Researcher: The target is a glyoxalase-like domain-containing protein from Botryosphaeriaceae.

Target sequence: MDNMIDQQNIQLDHIVVLLSYLELLNLPTWIKANFTVSPGGRHADGKTENKLILFQDGTYIELIAFLHDDPANRRGHWWGDKRHGIIDWALTSSTVEHANRAAACLREWKSKQDNEALADFAYTQPRQGGRRKPDGQEIAWFVTFPQGVRRGLAPFWCHDSTPRQLRAPIGPQGLQHQCGAIGISNLIVHTPLSAALQGAYDAILAQPGALTADDTKTAGPEWTVESPQPSHAHRTSKISLRPLDNDKQLHDVDAEIRIELAVGSGGETQIPGPISGKVGLHGEGQISISFVRTERNGP

Starting minibinder sequence: FDTSPFFEGLTDKEKADLRRLIDIFMAQLKNTPPKDFDDYYRRLAALLAESDPTENVGEALYELFAAYDREMIDWDN

Predicted structure:
């Protein structure tokens, strides 16, 4: 019997990294040494600005900062209370209706569970966002944010109103990275709520999580989602949900997001060692990135 | 505009370095007024990158001129 999962074409869209404004202007050495950083723009809210690390698979890392580190720009902003580091992540798909369906599935799942920490967990209505590129071109999208959980514990949705190529251009310029990364292989959410969130992730991602068989990693569920640009590059990403490392409970009790980047199969070049990069004006945040070699596409 | 709070906690060498960098940036602003806050912060970031001060001096300079922006400059004009 063919076990058909409803193919909603759910894709990992991007990762959100919060920097100080000074760091956005003077990128940390560990970023410049490993990545080609592309221009971004000022968001329509007038409070934030970004730069992009674009990958061949169509995913990207958004490097975002609050303008001139002014606390007034943080007040009331959906990321305004976040510390510097990896703070959020986004899904996309062919239609905003997939976010509406995820919201409905999440409501149904929530009616069947009683964890108090997730009592108010729901998706809001899509809202319009956008930014202006340095050349004056406008880019527009809809974002659908979760509520009732802290940012980063669940993905938001980003659905383009203007062509995606404007927001996340594919091309050789700006996609060649010193570290060799071609896409996001895994996004790992570490949280004390990992067990409680598994059913929510099943509902949001329209598929049951699978347990990893790899005994070199902490056991836990993972989901496979598509890359936005699957033609000749890394085709899928994993989303992994894991408990917090006990040794790190003193640093962040809500969530810690880590990523693994795919390195292309271009011969015998060594895979880079992991990065533990400091961020924030006082080095108070830390970003963890590891690298894996992707499998070759078939002949 | 009162700069004295930004010197607290610095060594004598750091205070001298901060004072020198303040003078450099203020002279740049006087000679060529900033066009907008983007120009202002890009120049400040460039000075910090070029001079490569100690961490304490760099933080003090950045925080001083962020406060100066908020208190002394009206970007709406």
């Amino acid at each position: 019997m063919d076990n058909m999962i409803d193919q909603q074409n759910i894709q990992l869209d991007h990762i959100v990294v919060l920097l100080s404004y000074l760091e956005l202007l003077n990128l940390p050495t560990w970023i410049k040494a490993n990545f080609t950083v592309s221009p971004g723009g000022r968001h329509a809210d007038g409070k934030t600005e970004n730069k992009l690390i674009l990958f061949q698979d169509g995913t990207y890392i958004e490097l975002i900062a609050f303008l001139h580190d002014d606390p007034a720009n943080r007040r009331g902003h959906w990321w305004g209370d976040k510390r510097h580091g990896i703070i959020d992540w986004a899904l996309t798909s062919s239609t905003v209706e997939h976010a509406n369906r995820a919201a409905a599935c999440l409501r149904e799942w929530k009616s069947k569970q009683d964890n108090e920490a997730l009592a108010d967990f729901a998706y809001t209505q899509p809202r319009q966002g956008g930014r202006r590129k340095p050349d004056g071109q406008e880019i527009a999208w809809f974002v659908t944010f979760p509520q009732g959980v802290r940012r980063g514990l669940a993905p938001f949705w980003c659905h383009d109103s203007t062509p995606r190529q404007l927001r996340a251009p594919i091309g050789p310029q700006g996609l060649q990275h010193q570290c060799g990364a071609i896409g996001i292989s895994n996004l790992i959410v570490h949280t004390p709520l990992s067990a409680a969130l598994q059913g929510a992730y099943d509902a949001i991602l329209a598929q049951p999580g699978a347990l990893t068989a790899d005994d070199t990693k902490t056991a836990g569920p993972e989901w496979t989602v598509e890359s936005p640009q699957p033609s000749h590059a890394h085709r899928t990403s994993k989303i992994s949900l894991r408990p917090l490392d006990n040794d790190k409970q003193l640093h962040d009790v809500d969530a810690e997001i880590r990523i693994e980047l795919a390195v292309g199969s271009g011969g015998e070049t060594q895979i880079p060692g992991p990065i533990s990069g400091k961020v924030g004006l006082h080095g108070e945040g830390q970003i963890s990135i590891s690298f894996v070699r992707t499998e070759r596409n078939g002949p | 505009f009162d700069t004295s709070p930004f010197f607290e906690g610095l060594t004598d060498k750091e205070k001298a370095d901060l004072r020198r960098l303040i003078d450099i940036f203020m002279a740049q602003l006087k000679n060529t007024p900033p066009k907008d806050f983007d120009d202002y912060y890009r120049r400040l970031a460039a000075l910090l990158a070029e001079s490569d001060p100690t961490e304490n001096v760099g933080e003090a300079l950045y925080e001083l001129f962020a406060a100066y922006d908020r208190e002394m400059i009206d970007w709406d004009n």

Modeller: All structures and binding effects here are computed estimates, with no experimental test behind them.

Researcher: The first design changes binder Tyr62 to Glu, in helix 4. What happens?

Modeller: It is a large predicted loss, so the starting design remains the incumbent. Tyr62 rests against the target's Leu22, Asp69 and Leu281 and hydrogen-bonds to Asp69. With Glu, the binder cannot be placed reliably, so there are no new contacts to read. The likely trouble is that the edit takes an aromatic ring away from the leucines and brings a negative charge near an aspartate.

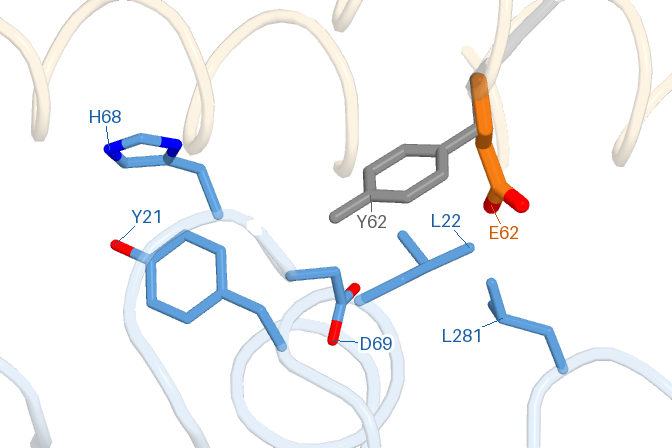
Tyr62 to Glu is overlaid on the earlier pose near target Tyr21, Leu22, His68, Asp69 and Leu281, with the old side chain gray, the new one orange and target residues blue. Here and below, any dashes link polar atoms that lie close in one sampled model; some don't hold up in repeat predictions, and the text doesn't count them.

Researcher: What about Glu59 to Val, in the same binder helix?

Modeller: Predicted binding is much stronger, and this design becomes the incumbent. Glu59 lies against target His282 and hydrogen-bonds to it, whereas Val59 meets the neighbouring Leu281. Binder Glu55 also gains a salt bridge with target Lys278. A compact nonpolar side chain probably suits this leucine-bearing loop, since it is less costly to remove from water than a carboxylate.

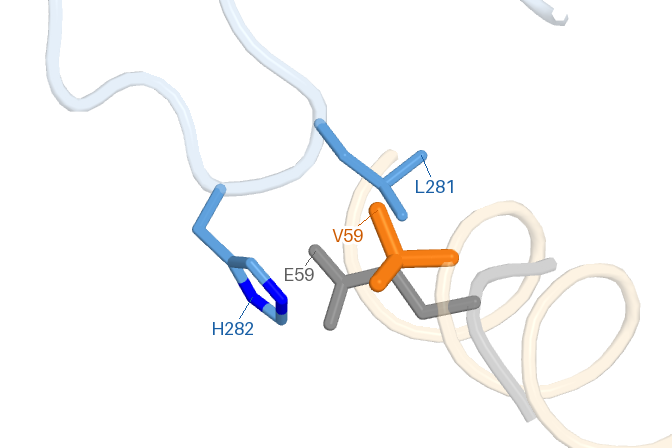
Glu59 to Val is shown with target Leu281 and His282.

Researcher: With Val59 kept, how does binder Leu48 to Phe fare, in helix 3?

Modeller: That edit is expected to hurt badly, and Leu48 stays. Both side chains contact target Leu22, but with Phe the bridge from binder Glu55 to target Lys278 disappears. The contacts alone do not explain so large a loss. Perhaps the bigger, rigid ring fits poorly against the target helix.

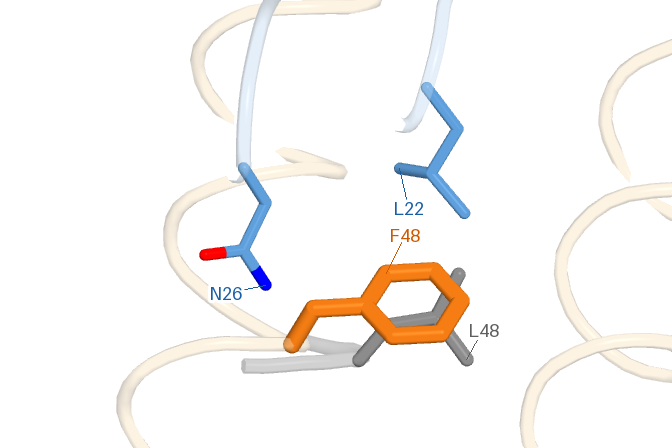
Leu48 to Phe appears beside target Leu22 and Asn26.

Researcher: Back in binder helix 4, what does Tyr62 to Trp do?

Modeller: The modelled interaction gets stronger, so Trp62 joins Val59 in the incumbent. Like Tyr, it touches target Leu22 and Leu281 and hydrogen-bonds to Asp69, but it now leans on Tyr21 in place of Asp69. The indole plausibly covers this hydrophobic patch better while still offering a hydrogen-bond donor.

Other contacts rearrange too. Binder Arg42 picks up contact with target Leu25 and regains a salt bridge to target Glu49 seen in the starting design, though it also approaches the target's own Arg42. Binder Tyr41 leaves target Tyr21, and binder Glu55 loses its bridge to target Lys278, which suggests that bridge is dispensable.

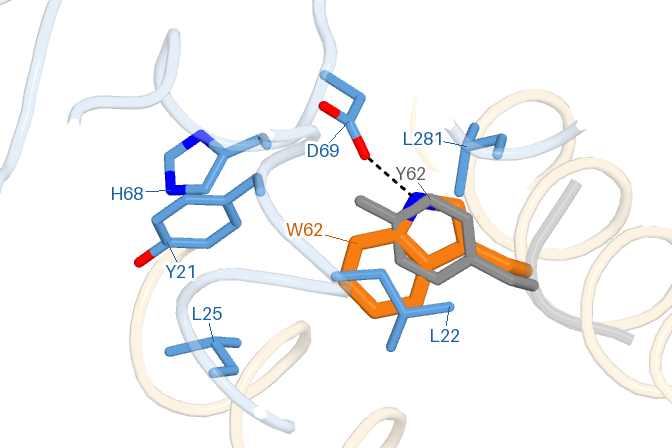
Tyr62 to Trp is drawn among target Tyr21, Leu22, Leu25, His68, Asp69 and Leu281.

Researcher: And Ala45 to Phe, in binder helix 3?

Modeller: Predicted binding is far weaker, and the incumbent keeps Ala45. The alanine sits against target Leu25, with a backbone hydrogen bond linking it to target Asn26. The Phe design has no dependable bound arrangement. I infer that the two proteins come close enough here to admit a methyl group but not a ring.

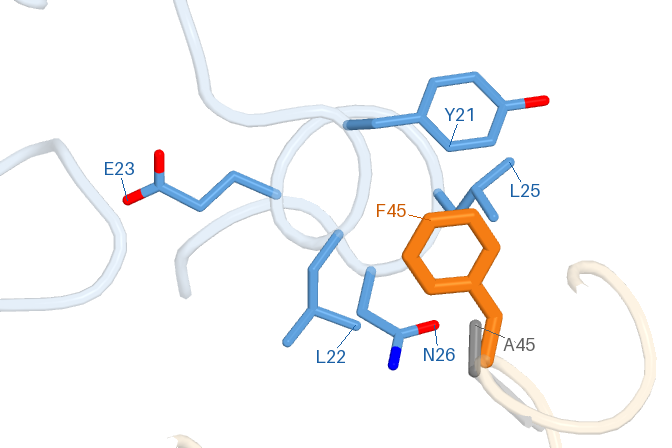
Ala45 to Phe is superimposed on the earlier pose, with target Tyr21, Leu22, Glu23, Leu25 and Asn26.

Researcher: What comes of changing binder Phe37 to Arg, earlier in that helix?

Modeller: This is a predicted gain, and the incumbent now carries Arg37, Val59 and Trp62. Phe37 rests on His68 in a target loop. Arg keeps that contact and adds a salt bridge to target Asp70, while binder Tyr41 returns to target Tyr21. Arginine's nonpolar stem and charged tip are a reasonable match for this loop, but the gain could come from removing the phenyl ring as easily as from adding the charge.

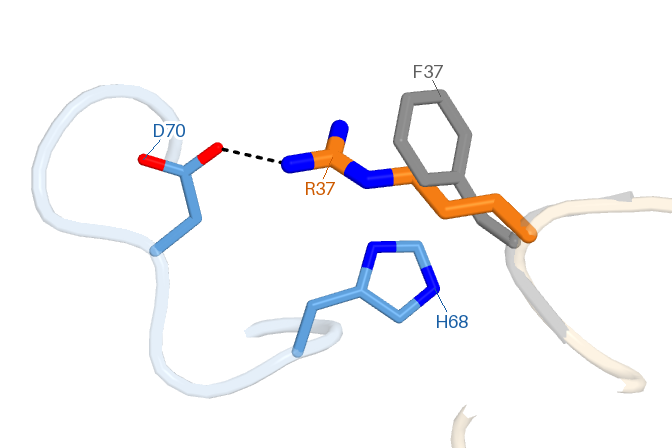
Phe37 to Arg is shown next to target His68 and Asp70.

Researcher: Suppose we change the binder's Arg42 to Phe, also in helix 3.

Modeller: The modelled interaction gets much weaker, so the edit is dropped. In the incumbent, binder Arg42 no longer shows its contacts with target Leu25 and Glu49, and it sits near the target's Arg42, another positive charge. Phe removes that apparent repulsion and touches Leu25, but the binder shifts on the target. The ring may make its contact at the expense of the wider fit, so an edit that looks good locally still has to be judged across the whole interface.

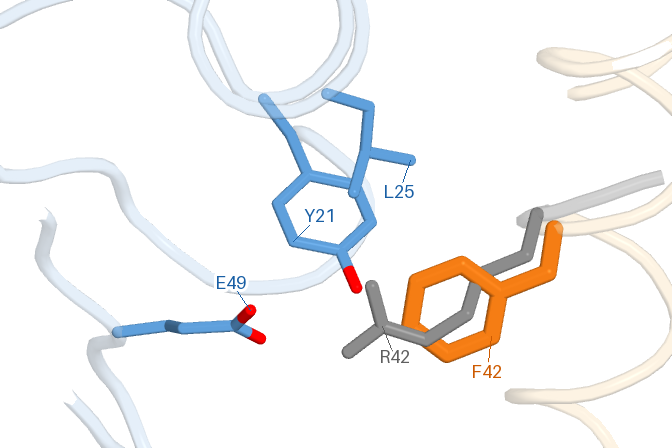
Binder Arg42 to Phe is pictured with target Tyr21, Leu25 and Glu49.

Researcher: How does binder Arg37 to Ile compare with the incumbent?

Modeller: Predicted binding is about the same, and Arg37 is retained. Ile still lies against target His68 but cannot form the salt bridge to Asp70. That suggests the bridge contributes little overall. What Arg and Ile share is an aliphatic surface, which may fit beside His68 more comfortably than the original Phe.

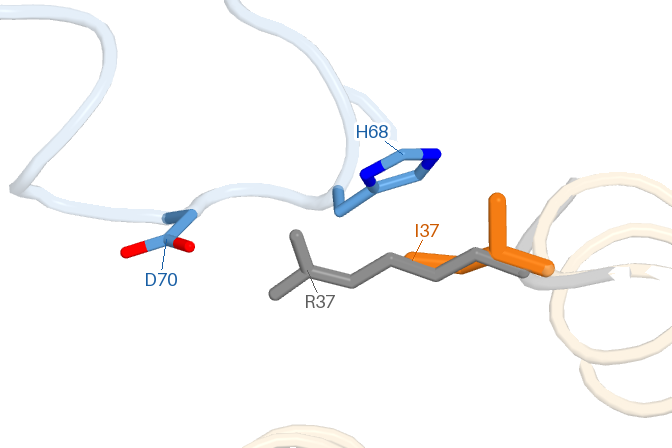
Arg37 to Ile is drawn alongside target His68 and Asp70.

Researcher: What is the effect of Arg70 to Tyr, further along binder helix 4?

Modeller: It is expected neither to help nor to hurt, so the incumbent stands. Binder Arg70 only grazes the target's Asp69, Asp70 and Pro71. Tyr settles against target Asp70 and Pro71 and hydrogen-bonds to the backbone of His68, Asp69 and Asp70. These added contacts bring no predicted advantage, possibly because they replace interactions that the loop already makes with water.

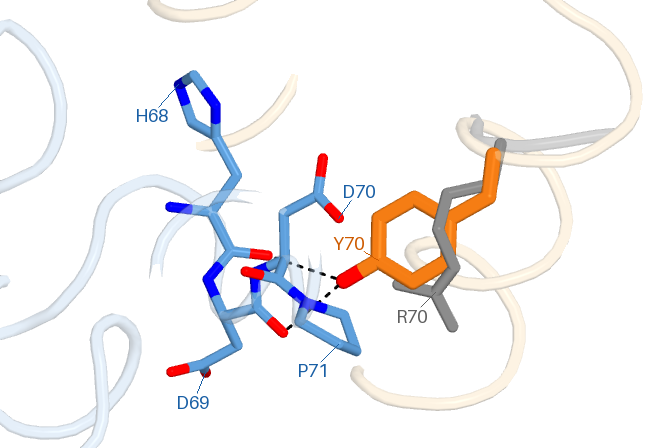
Binder Arg70 to Tyr appears with target His68, Asp69, Asp70 and Pro71.

Researcher: And binder Asp38 to Ser, in helix 3?

Modeller: The modelled interaction holds about level, and Asp38 stays. The aspartate forms a salt bridge with target Arg42 and a hydrogen bond with target His68. Ser offers only a hydrogen bond to that arginine. A small polar group seems sufficient here, even without a charge.

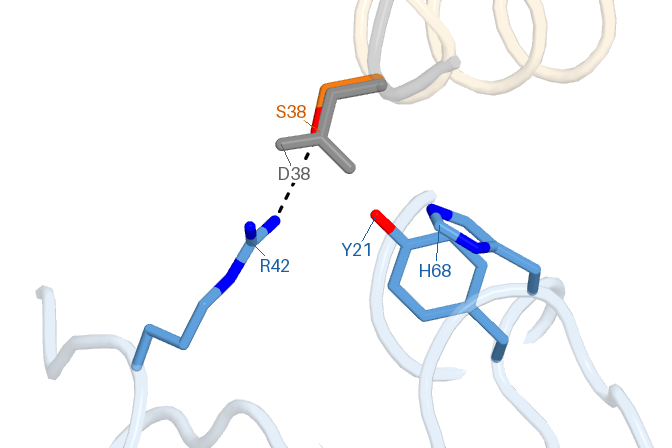
Asp38 to Ser is shown near target Tyr21, Arg42 and His68.

Researcher: What if we change binder Trp62 to Met?

Modeller: A large predicted loss follows, and the incumbent keeps Trp62. Its contacts with target Tyr21, Leu22 and Leu281 vanish along with the hydrogen bond to Asp69, and Met merely brushes Asn26 as the binder moves. Binder Leu48 slides from target Leu22 to Asn26, binder Val59 leaves target Leu281, and the backbone hydrogen bond between binder Ala45 and target Asn26 breaks. Hydrophobicity alone appears insufficient. A broad ring with a hydrogen-bond donor, as in Tyr or Trp, probably holds both binder helices in position.

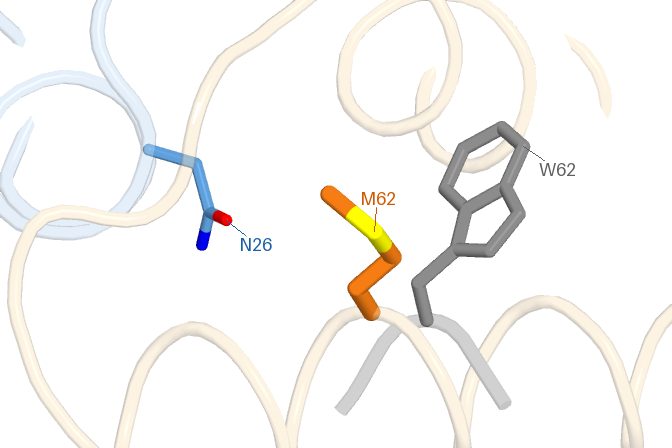
Trp62 to Met is shown with target Asn26, with the old binder overlaid on the new pose.

Researcher: How about Asp76 to Asn, in the loop at the binder's C-terminus?

Modeller: Predicted binding is essentially unchanged, and the edit is not carried forward. Neither side chain makes a lasting contact with the target, which is consistent with the charge mattering little here.

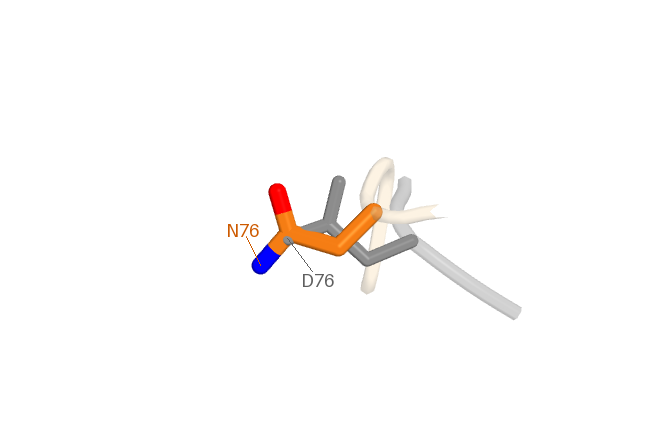
Asp76 to Asn is shown with no target residue near enough to draw.

Researcher: Returning to binder helix 3, what does Ala45 to His give?

Modeller: It is expected to hurt greatly, so Ala45 remains. Alanine's contact with target Leu25 and the backbone hydrogen bond to Asn26 give way to a complex too uncertain to interpret. His is more polar than Phe yet fares similarly, which points to size as the shared problem.

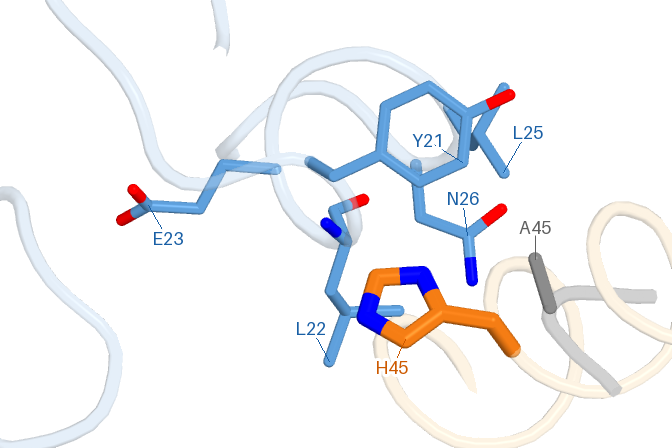
Ala45 to His is laid over the earlier pose beside target Tyr21, Leu22, Glu23, Leu25 and Asn26.

Researcher: And Ala45 to Arg, at the same binder position?

Modeller: The modelled interaction is again far weaker, leaving the incumbent as it is. No trustworthy placement emerges to compare with alanine's close fit at target Leu25 and Asn26. A flexible, charged chain is as unwelcome as either ring, which supports the inference that there is very little room.

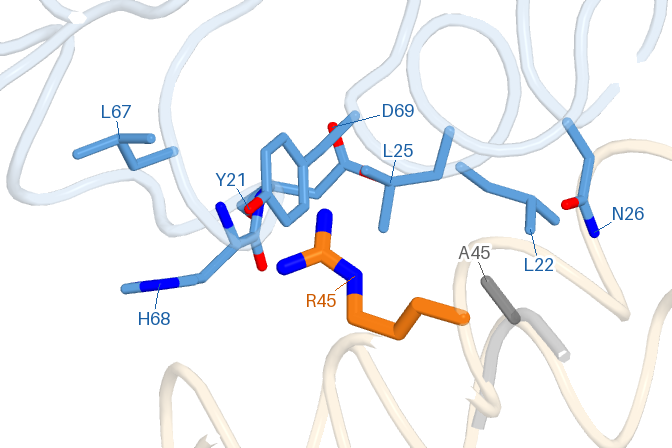
Ala45 to Arg is overlaid on the earlier pose among target Tyr21, Leu22, Leu25, Asn26, Leu67, His68 and Asp69.

Researcher: One turn along that binder helix, what happens with Ala49 to Gln?

Modeller: There is no clear predicted gain or loss, and Ala49 is kept. Ala only skims target Asn26, and Gln makes similarly light contact with Asn26 and Lys32. This position probably lies at the rim of the interface, where a longer side chain has space but little to hold.

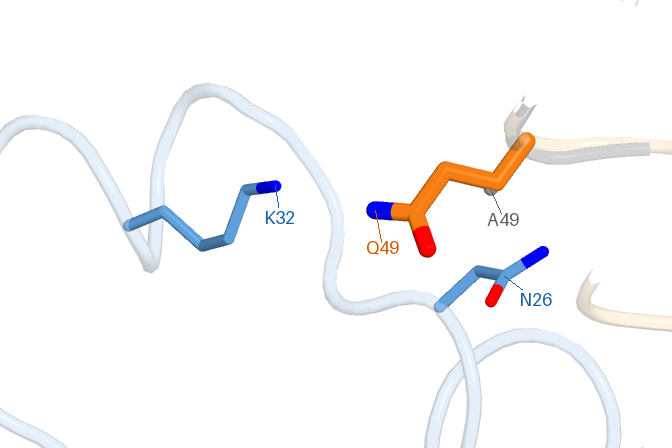
Ala49 to Gln is pictured beside target Asn26 and Lys32.

Researcher: Which design ranks best overall?

Modeller: It is the one combining Phe37 to Arg, Glu59 to Val and Tyr62 to Trp. Its predicted binding is much stronger than the starting design's, and its interface is modelled with confidence.

Final sequence: FDTSPFFEGLTDKEKADLRRLIDIFMAQLKNTPPKDRDDYYRRLAALLAESDPTENVGVALWELFAAYDREMIDWDN

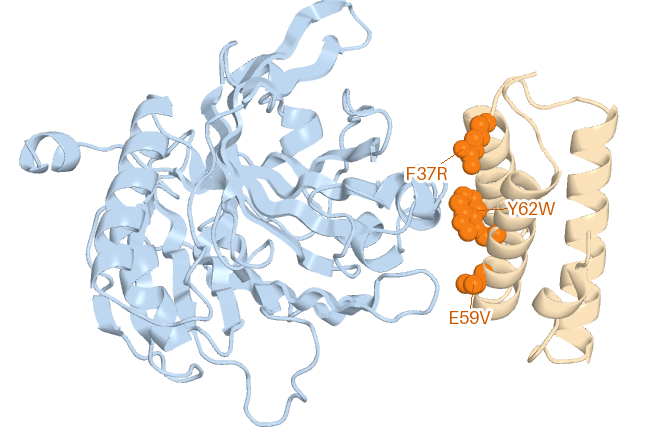
The whole final complex has the target in pale blue and the binder in pale orange, with orange spheres for side chains that differ from the start.

Researcher: So what does this target want from a binder?

Modeller: The predictions favor a closely fitted hydrophobic centre, with binder helices 3 and 4 covering target Tyr21, Leu22, Leu25 and Leu281. On helix 4, they favor an aromatic hydrogen-bond donor at position 62 that can reach target Asp69, with Trp ahead of Tyr, and a compact nonpolar Val59 against target Leu281. On helix 3, they favor a tiny Ala45 against target Leu25 and Leu48 against target Leu22. Binder Tyr41 also rests on target Tyr21 and His68, and binder Glu63 hydrogen-bonds to target His282, though no edit tests either.

Around that centre, the predictions are more permissive. Arg or Ile serves at binder position 37 beside target His68, and Asp or Ser at 38 facing target Arg42. The edits at binder positions 49, 70 and 76 make little difference. What they advise against in the binder is bulk at 45, Phe at 42 or 48, and giving up the aromatic ring at 62.